Target, UPF0102 protein CO170_02290 from unclassified Candidatus Absconditabacteria: MNNYLKEIGKLAEELVADHYKRNGHTILERNFTIRGGELDIVAENTDELIFVEVKAVHHTDDLHNYITPTKLSALKKTIEYYLRRHPTRKPIRLDIAFVKGNIIFDIYRNVTNN

Starting nanobody, numbered sequentially along the chain: QVQLQESGGGLVQAGGSLRLSCTASGRTSSIKAIGWFRQAPGKDREFVAAISHYGIFTDNAGSVKGRFTISRDNAKNTVYLQMNSLKPEDTAVYYCAANLYYWLSDISDYGYWGQGTQVTVSS

The predicted pose of the binder on its target:
Amino acid sequence: MNNYLKEIGKLAEELVADHYKRNGHTILERNFTIRGGELDIVAENTDELIFVEVKAVHHTDDLHNYITPTKLSALKKTIEYYLRRHPTRKPIRLDIAFVKGNIIFDIYRNVTNN
Amino acid sequence: QVQLQESGGGLVQAGGSLRLSCTASGRTSSIKAIGWFRQAPGKDREFVAAISHYGIFTDNAGSVKGRFTISRDNAKNTVYLQMNSLKPEDTAVYYCAANLYYWLSDISDYGYWGQGTQVTVSS
């Protein structure tokens, strides 16, 4: 991976982390990694534990194309490994945040509910 | 908060099969695992099998390994226990239960329980 793409990804994650902090969340962990998966941000508020995947995008008219069954499966696996290590009674939720340039373009909230 | 409904119990001959279902409702996003437990007359309730929220992890008691399979249908909020090669010793009331922590086999972590469904295996 070239350094340009890594830097864009880091900036996007920081932008999203700051967004959740400003909206009443505590950031518990960044870049939680297992073999076969990674969680970009783990955050919580008083009511929920929220897992946030960050996607830097070039095109905004096909956002659903950035969410594949394979990617969702890897995220679910990584979430369940996290929960084994960090038990919680809080409801859980997965959000996907889409960043274009320096702007959060959209956040798909609770994408795995059901 | 969380409600659980079992179905699929009944009478079956030894060697036969049954499939139990557990449908969850209410605040299902709080559930970290669904487990099946059973209680034979005069015995303590014992762990049978459990499956995690997304189905990534499963566990089975040694006495049912190879015969019982736990699975889930995410779209229906339903967990299944497929019971094959049934033996008279499997006769019990079967309960599904919800674990709000991530401790699949520890009964003390299961806080919500269904009413139970009777399984009777005749010889």
């Amino acid at each position: 991976m070239n350094n340009y793409l890594k830097e864009i990804g880091k900036l996007a994650e920081e932008l999203v982390a700051d967004h959740y902090k400003r909206n009443g969340h505590t950031i518990l962990e960044r870049n939680f990694t297992i073999r076969g998966g990674e969680l970009d941000i783990v955050a919580e508020n008083t009511d929920e534990l929220i897992f946030v995947e960050v996607k830097a995008v070039h095109h905004t008219d096909d956002l659903h194309n950035y969410i594949t069954p394979t990617k969702l499966s890897a995220l679910k696996k990584t979430i369940e490994y996290y929960l084994r290590r960090h038990p919680t009674r809080k409801p859980i939720r997965l959000d996907i945040a889409f960043v274009k340039g320096n702007i959060i373009f959209d956040i798909y909230r609770n994408v795995t509910n059901n | 908060q969380v409600q659980l409904q079992e179905s699929g119990g009944g009478l079956v001959q030894a060697g036969g099969s049954l499939r139990l279902s557990c449908t969850a409702s209410g605040r299902t996003s709080s559930i970290k695992a669904i487990g099946w437990f059973r209680q034979a007359p005069g015995k303590d309730r014992e762990f049978v099998a459990a499956i995690s929220h997304y189905g990534i992890f499963t566990d089975n008691a040694g006495s049912v390994k190879g015969r019982f399979t736990i699975s889930r249908d995410n779209a229906k909020n339903t967990v299944y226990l497929q019971m094959n090669s049934l033996k008279p010793e499997d006769t019990a009331v079967y309960y599904c239960a919800a674990n709000l922590y991530y401790w699949l086999s520890d009964i003390s972590d299961y806080g919500y329980w269904g009413q139970g469904t009777q399984v009777t295996v005749s010889s």

All structures and binding outcomes described here are computed predictions rather than measurements.

## Trial 1: H53R and Y54W

In the binder's CDR2 loop, H53 and Y54 both make backbone hydrogen bonds to target E80. Y54 also packs against target K76, I79, E80, I92 and T112, and hydrogen bonds to T112. Carrying H53R and Y54W, the binder is predicted to bind better than the starting design, and becomes the baseline.

R53 trades its bond for packing on target I92. W54 loses the T112 bond but keeps the other contacts. Its larger ring may cover this partly hydrophobic patch more fully, though either edit could explain the gain.

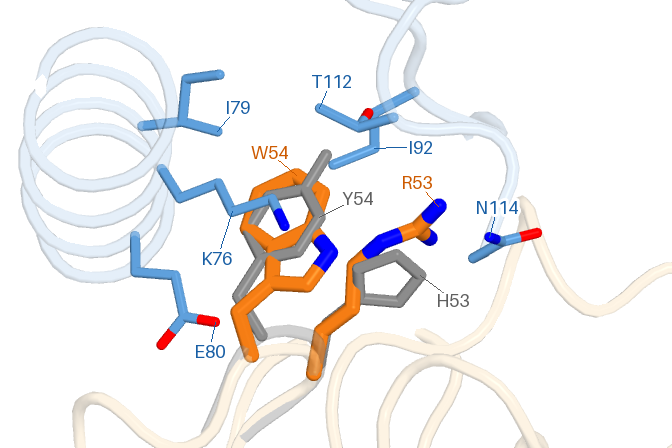
Y54W and H53R beside target K76, I79, E80, I92 and T112, with old side chains gray, new ones orange and target residues blue. These views use one predicted model apiece and draw its polar contacts as dashes; the text follows the consensus of the predictions, so the two can differ.

## Trial 2: S52N and L100F

Binder S52 hydrogen bonds to target E80, while L100, in CDR3, grazes target T88 and R89. With S52N and L100F in place, the target is predicted to be engaged far worse than by the baseline.

No reliable pose emerges. Asparagine may be too long to reproduce serine's bond, or phenylalanine too bulky for its site.

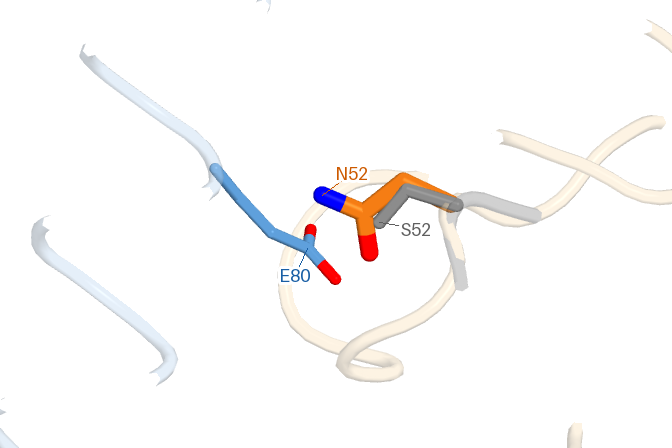
S52N beside target E80, with the variant laid onto the earlier design's pose.

## Trial 3: G55S and I56G

Binder G55 lies lightly against target E80. I56 packs on target K77 and E80 and bonds to E80 through its backbone. After G55S and I56G, predicted binding deteriorates sharply.

The binder cannot be placed with confidence. Moving the glycine removes a packing side chain at 56 and restricts the backbone at 55, and either change could unsettle the loop.

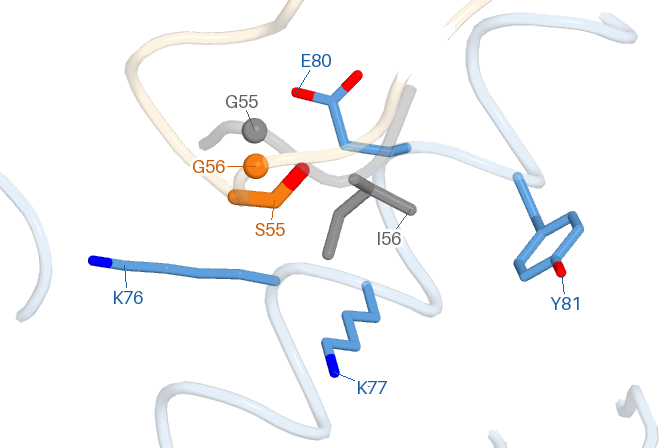
I56G and G55S near target K76, K77, E80 and Y81.

## Trial 4: I56E and Y102F

I56E puts a charge on the binder residue lying against target K77 and E80. Y102F removes the hydroxyl from a CDR3 residue that only brushes target L83. Together, the edits greatly weaken predicted affinity.

Yet contacts grow: E56 adds packing and a hydrogen bond with target Y81, and F102 packs on target L83 and R84. These do not explain the loss, but a carboxylate pressed against target E80 may cost more than they return.

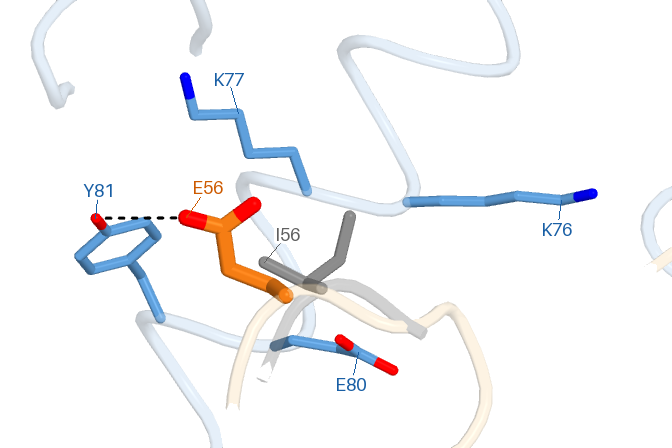
I56E among target K76, K77, E80 and Y81.

## Trial 5: S52K and F57Y

Binder S52 supplies a short hydrogen bond to target E80, and F57 rests on target E80, Y81 and R84. In the presence of S52K and F57Y, modelled binding appears greatly diminished.

The pose is uncertain. Lysine complements glutamate in charge, but this second setback involving position 52 hints that size matters more. The added hydroxyl at 57 could also be responsible.

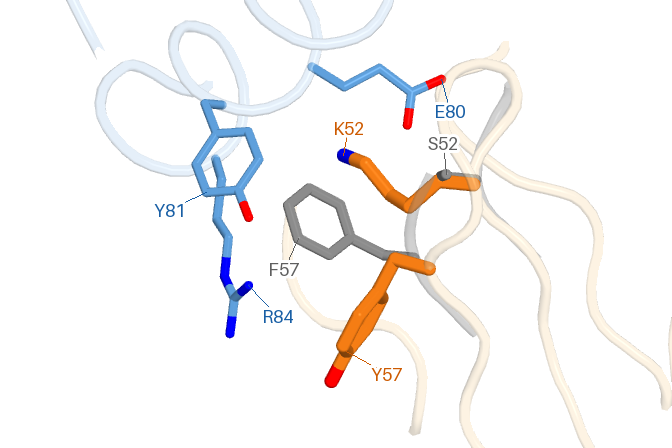
F57Y and S52K near target E80, Y81 and R84, with the variant laid onto the earlier design's pose.

## Trial 6: G55D, I56P and L100I

Binder G55 skims target E80, I56 meets it through both side chain and backbone, and L100 lightly touches target T88 and R89. Given G55D, I56P and L100I, the binder is expected to bind far worse.

No dependable complex is found. Proline lacks the backbone NH that can donate a bond to target E80, and aspartate brings a like charge close to it. Both are plausible causes, and L100I cannot be judged separately.

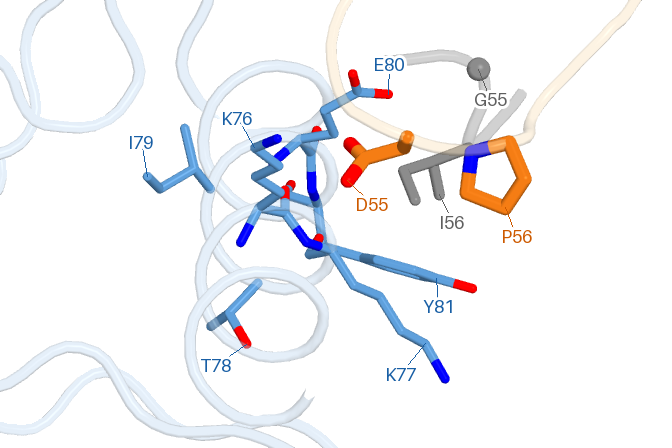
I56P and G55D along target K76 to Y81, with the variant laid onto the earlier design's pose.

## Trial 7: R53F, I56G and Y102W

Binder R53 packs on target I92, I56 packs on target K77 and E80, and Y102 grazes target L83. Carrying R53F, I56G and Y102W, the binder is predicted to bind far worse than the baseline.

Its placement is unresolved. I56G is shared with trial 3, which casts suspicion on the missing side chain without clearing the new aromatic rings.

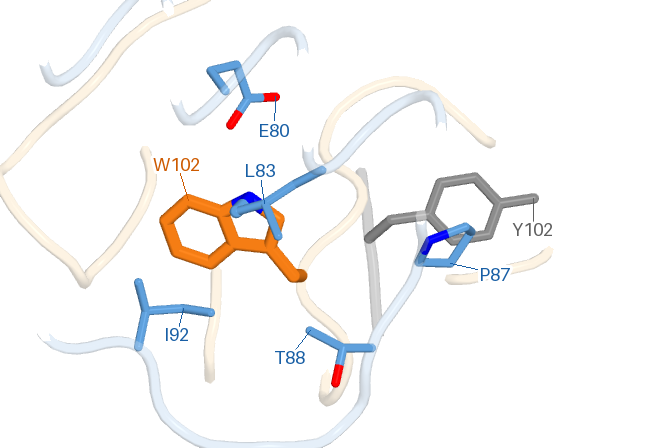
Y102W near target E80, L83, P87, T88 and I92.

## Trial 8: Y101L and W103Q

In CDR3, Y101 packs on the target loop of P87, T88 and R89, while W103 only brushes target R84. With Y101L and W103Q in place, the target is predicted to be engaged better, and this design becomes the baseline.

L101 keeps the same partners, and Q103 has no lasting contact. Leucine seems sufficient for the loop, and the tryptophan dispensable. Binder Y102 now packs more fully and bonds to target E80, so the smaller neighbors may let CDR3 settle closer.

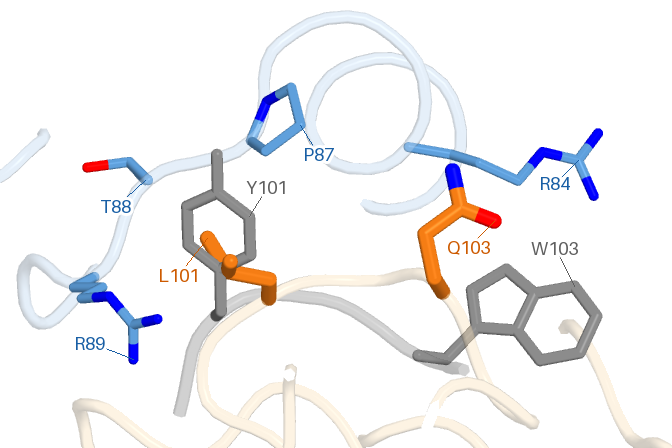
Y101L and W103Q near target R84, P87, T88 and R89.

## Trial 9: I56L and Y102L

Binder I56 packs on target K77 and E80. Y102 packs on target E80, L83 and R84, besides its hydrogen bond to E80. After I56L and Y102L, predicted binding deteriorates.

L102 keeps the packing but loses the bond. L56 adds target Y81 and a backbone bond to E80, while binder R53 gains contacts with target E80 and N114. The lost bond or the altered branching at 56 might outweigh these additions.

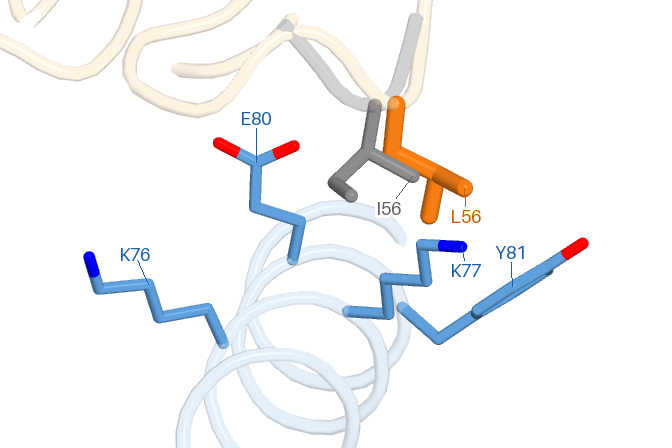
I56L among target K76, K77, E80 and Y81.

## Trial 10: I56L, F57I and G111D

Binder I56 and F57 together cover target K77, E80, Y81 and R84, while G111, in CDR3, has no stable partner. The combination of I56L, F57I and G111D greatly weakens predicted affinity.

D111 forms a salt bridge with target R89, binder L100 packs on that arginine, and L56 adds target K76. However, I57 loses Y81 and scarcely reaches E80 and R84. Isoleucine probably cannot replace the broad face of the ring.

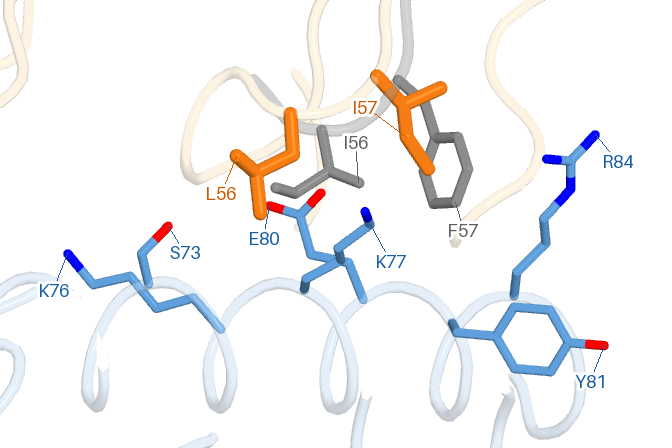
I56L and F57I near target K76, K77, E80, Y81 and R84.

## Trial 11: W54F, I56L and Y102G

Binder W54 occupies the patch around target I79 and I92, I56 lies on target K77 and E80, and Y102 spans target E80, L83 and R84. In the presence of W54F, I56L and Y102G, modelled binding appears greatly diminished.

No credible pose results. Shrinking one ring and deleting another may remove too much packing at once.

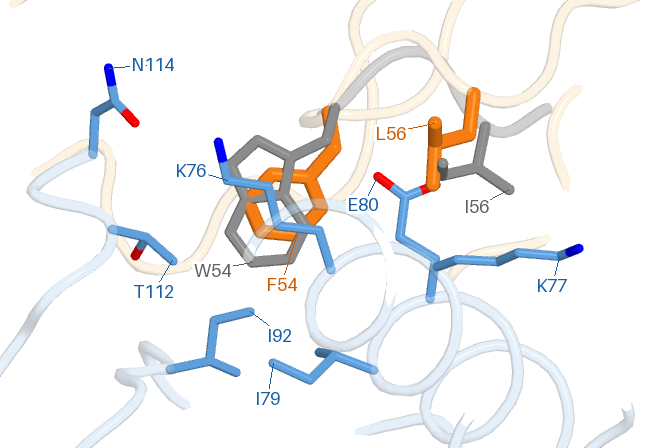
W54F and I56L near target K76, K77, I79, E80 and I92, with the variant laid onto the earlier design's pose.

## Trial 12: I56L and G111D

These edits replace binder I56, on target K77 and E80, and the unengaged G111, leaving F57 intact. Given I56L and G111D, the binder is expected to bind worse than the baseline.

The salt bridge to target R89 returns, and L56 reaches target Y81. Trial 10 differs only by F57I and fares far worse, which supports keeping phenylalanine. I56L, shared with trial 9, is the likely liability here, although its contacts do not show why.

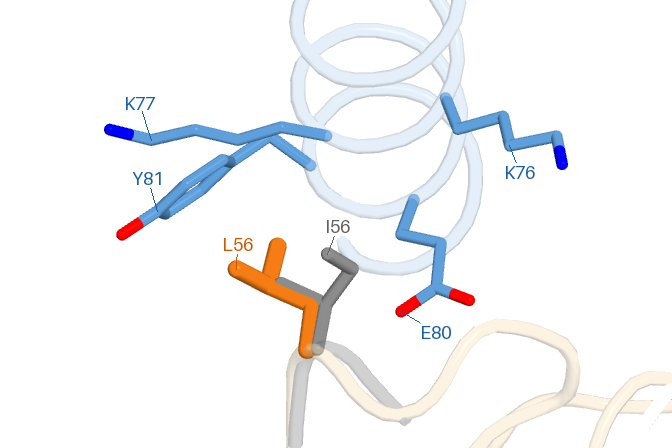
I56L beside target K76, K77, E80 and Y81.

## Trial 13: W54Y, I56L and Y102L

Binder W54 packs on target K76, I79, E80, I92 and T112, while I56 and Y102 also lie against E80. Carrying W54Y, I56L and Y102L, the binder is predicted to bind far worse than the baseline.

The pose becomes unreliable. Only W54Y separates this variant from the milder loss of trial 9, so tryptophan is favored in this setting, perhaps for its larger surface. Tyrosine does support a pose in the starting design, so context matters.

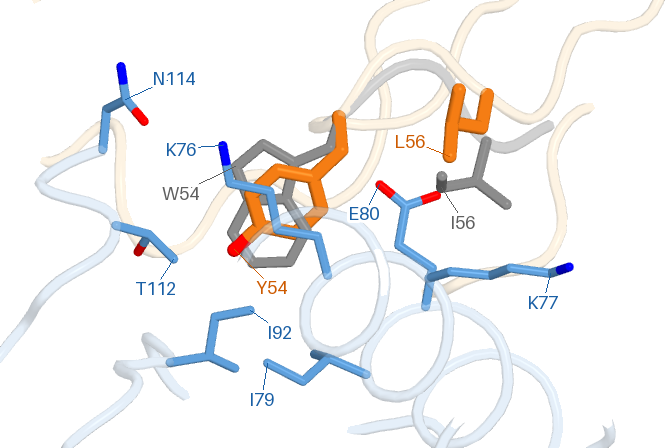
W54Y and I56L near target K76, K77, I79, E80 and I92, with the variant laid onto the earlier design's pose.

## Trial 14: R53V, W54F and L101Y

Binder R53 packs on target I92 and bonds to the backbone of target N114. W54 covers the patch around target I79, and L101 rests on target P87, T88 and R89. With R53V, W54F and L101Y in place, the target is predicted to be engaged far worse.

V53 exchanges its partners for target E80, and binder K32 gains target L83. F54 and Y101 keep their predecessors' contacts, but the same partners need not mean an equally close fit. A smaller ring at 54 is again a possible cause.

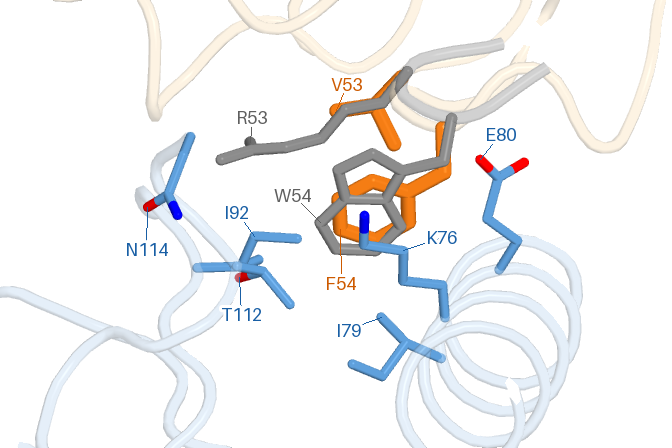
W54F and R53V near target K76, I79, E80, I92, T112 and N114.

## Trial 15: N99D and D109S

Binder N99 and D109 lie in CDR3 without persistent target contacts. After N99D and D109S, predicted binding remains comparable, and the baseline is kept.

Neither replacement engages the target. The pair relocates a negative charge outside the contact surface, which probably explains the indifference.

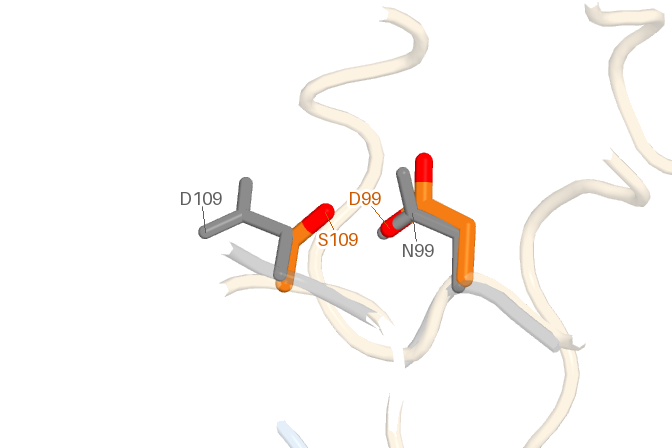
D109S and N99D, with no target residue close enough to be drawn.

## Trial 16: I56L and F57I

Binder I56 packs on target K77 and E80, and F57 on target E80, Y81 and R84. Together, I56L and F57I greatly weaken predicted affinity.

L56 adds target K76 and binder K32 reaches target L83, but I57 merely grazes E80. The result resembles trial 10, so the lost ring appears costly with or without the distant salt bridge.

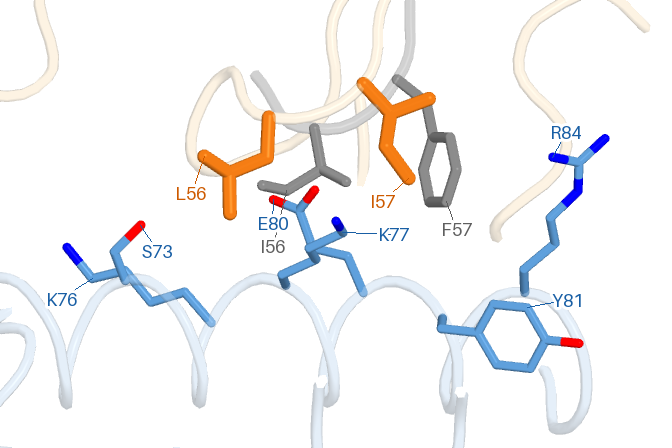
I56L and F57I beside target K76, K77, E80, Y81 and R84.

## Trial 17: R53V, L101F and Y102W

Binder R53 contacts target I92 and N114, L101 lies on the target's P87 to R89 loop, and Y102 packs on target E80, L83 and R84. In the presence of R53V, L101F and Y102W, modelled binding appears unaffected, and the baseline stands.

V53 only brushes target E80, F101 keeps the loop contacts, and W102 exchanges E80 for target P87. Unless gains and losses cancel, these positions are fairly tolerant. That points toward W54F in trial 14 and away from Y102W in trial 7.

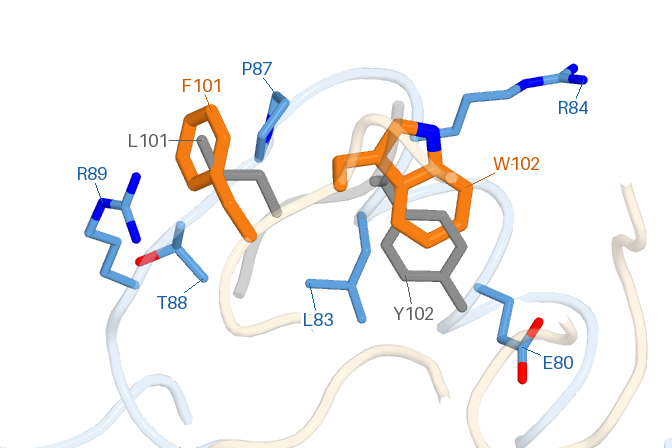
Y102W and L101F near target E80, L83, R84, P87, T88 and R89.

## Trial 18: T28D, Y102L and G111D

Binder T28, in CDR1, and G111 have no regular partners, while Y102 packs on target E80, L83 and R84 and bonds to E80. Given T28D, Y102L and G111D, the binder is expected to bind better, and it becomes the baseline.

D28 stays unengaged, L102 preserves the packing, and D111 pairs with target R89, on which binder L100 now packs. Binder R53 exchanges target I92 for a backbone bond to E80. The salt bridge is a plausible contributor, though no edit is isolated. Y102L and G111D each lose ground when paired with I56L, further implicating that edit.

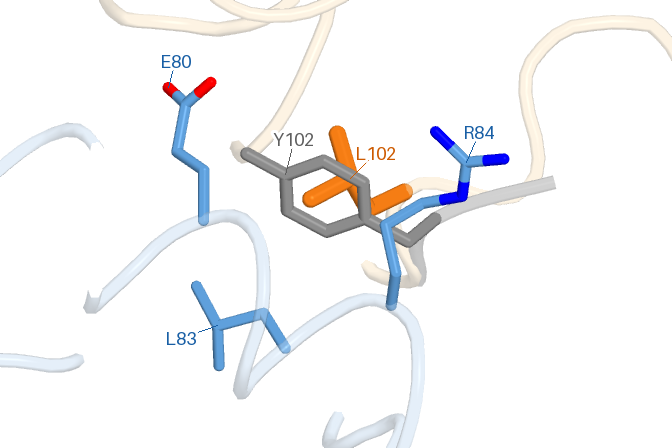
Y102L beside target E80, L83 and R84.

## Trial 19: S52R and L102H

Binder S52 hydrogen bonds to target E80, and L102 packs on target E80, L83 and R84. Carrying S52R and L102H, the binder is predicted to bind far worse than the baseline.

No convincing pose is found. Every enlargement of S52 accompanies such a result, suggesting limited room, although none is tested alone. Polar histidine may also suit target L83 poorly.

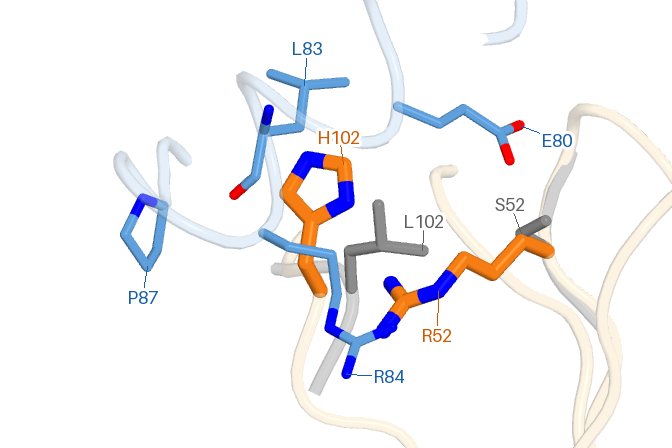
L102H and S52R near target E80, L83, R84 and P87, with the variant laid onto the earlier design's pose.

## What the target favors

The best design comes from trial 18 and carries T28D, H53R, Y54W, Y101L, Y102L, W103Q and G111D. It has a confidently modelled interface and is predicted to bind far better than the starting nanobody.

Its sequence: QVQLQESGGGLVQAGGSLRLSCTASGRDSSIKAIGWFRQAPGKDREFVAAISRWGIFTDNAGSVKGRFTISRDNAKNTVYLQMNSLKPEDTAVYYCAANLLLQLSDISDYDYWGQGTQVTVSS

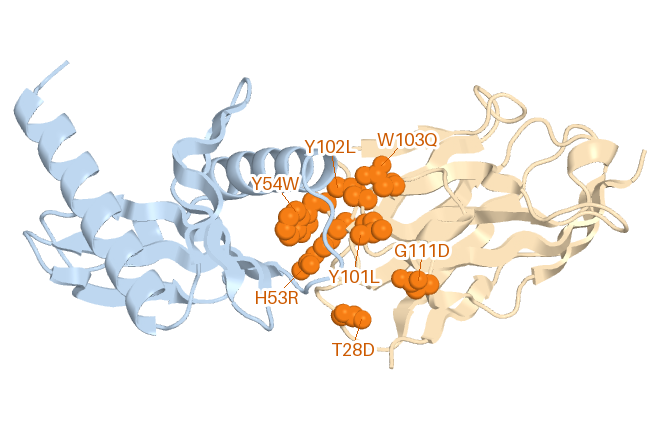
The whole final complex, with the target pale blue, the binder pale orange and side chains that differ from the start as orange spheres.

The predictions favor a binder organized around E80 on the target's helix. That glutamate takes hydrogen bonds from binder S52 and the backbone at 53, 54 and 56. The preferred CDR2 has a small serine at 52, tryptophan at 54 against target I79 and I92, glycine at 55, isoleucine at 56 against target K77, and phenylalanine at 57 across target Y81 and R84. Position 53 seems more permissive.

In CDR3, the predictions favor hydrophobic packing at 101 on the target's P87 to R89 loop and at 102 on target L83 and R84, with leucine sufficient at both. Target R89 accepts packing from binder L100 and an acidic partner at 111, while 103 needs no large ring. CDR1 completes the interface: binder S29 and K32 bond to the backbone of target I92, T88 and K90, and S30 packs on target P91.

The changes to avoid, judged mostly from combined edits, are larger residues at 52, smaller rings at 54, replacement of G55 or I56, loss of the ring at 57, and acidic side chains beside target E80. Added contacts elsewhere do not make up for disturbing this CDR2 arrangement in the predictions.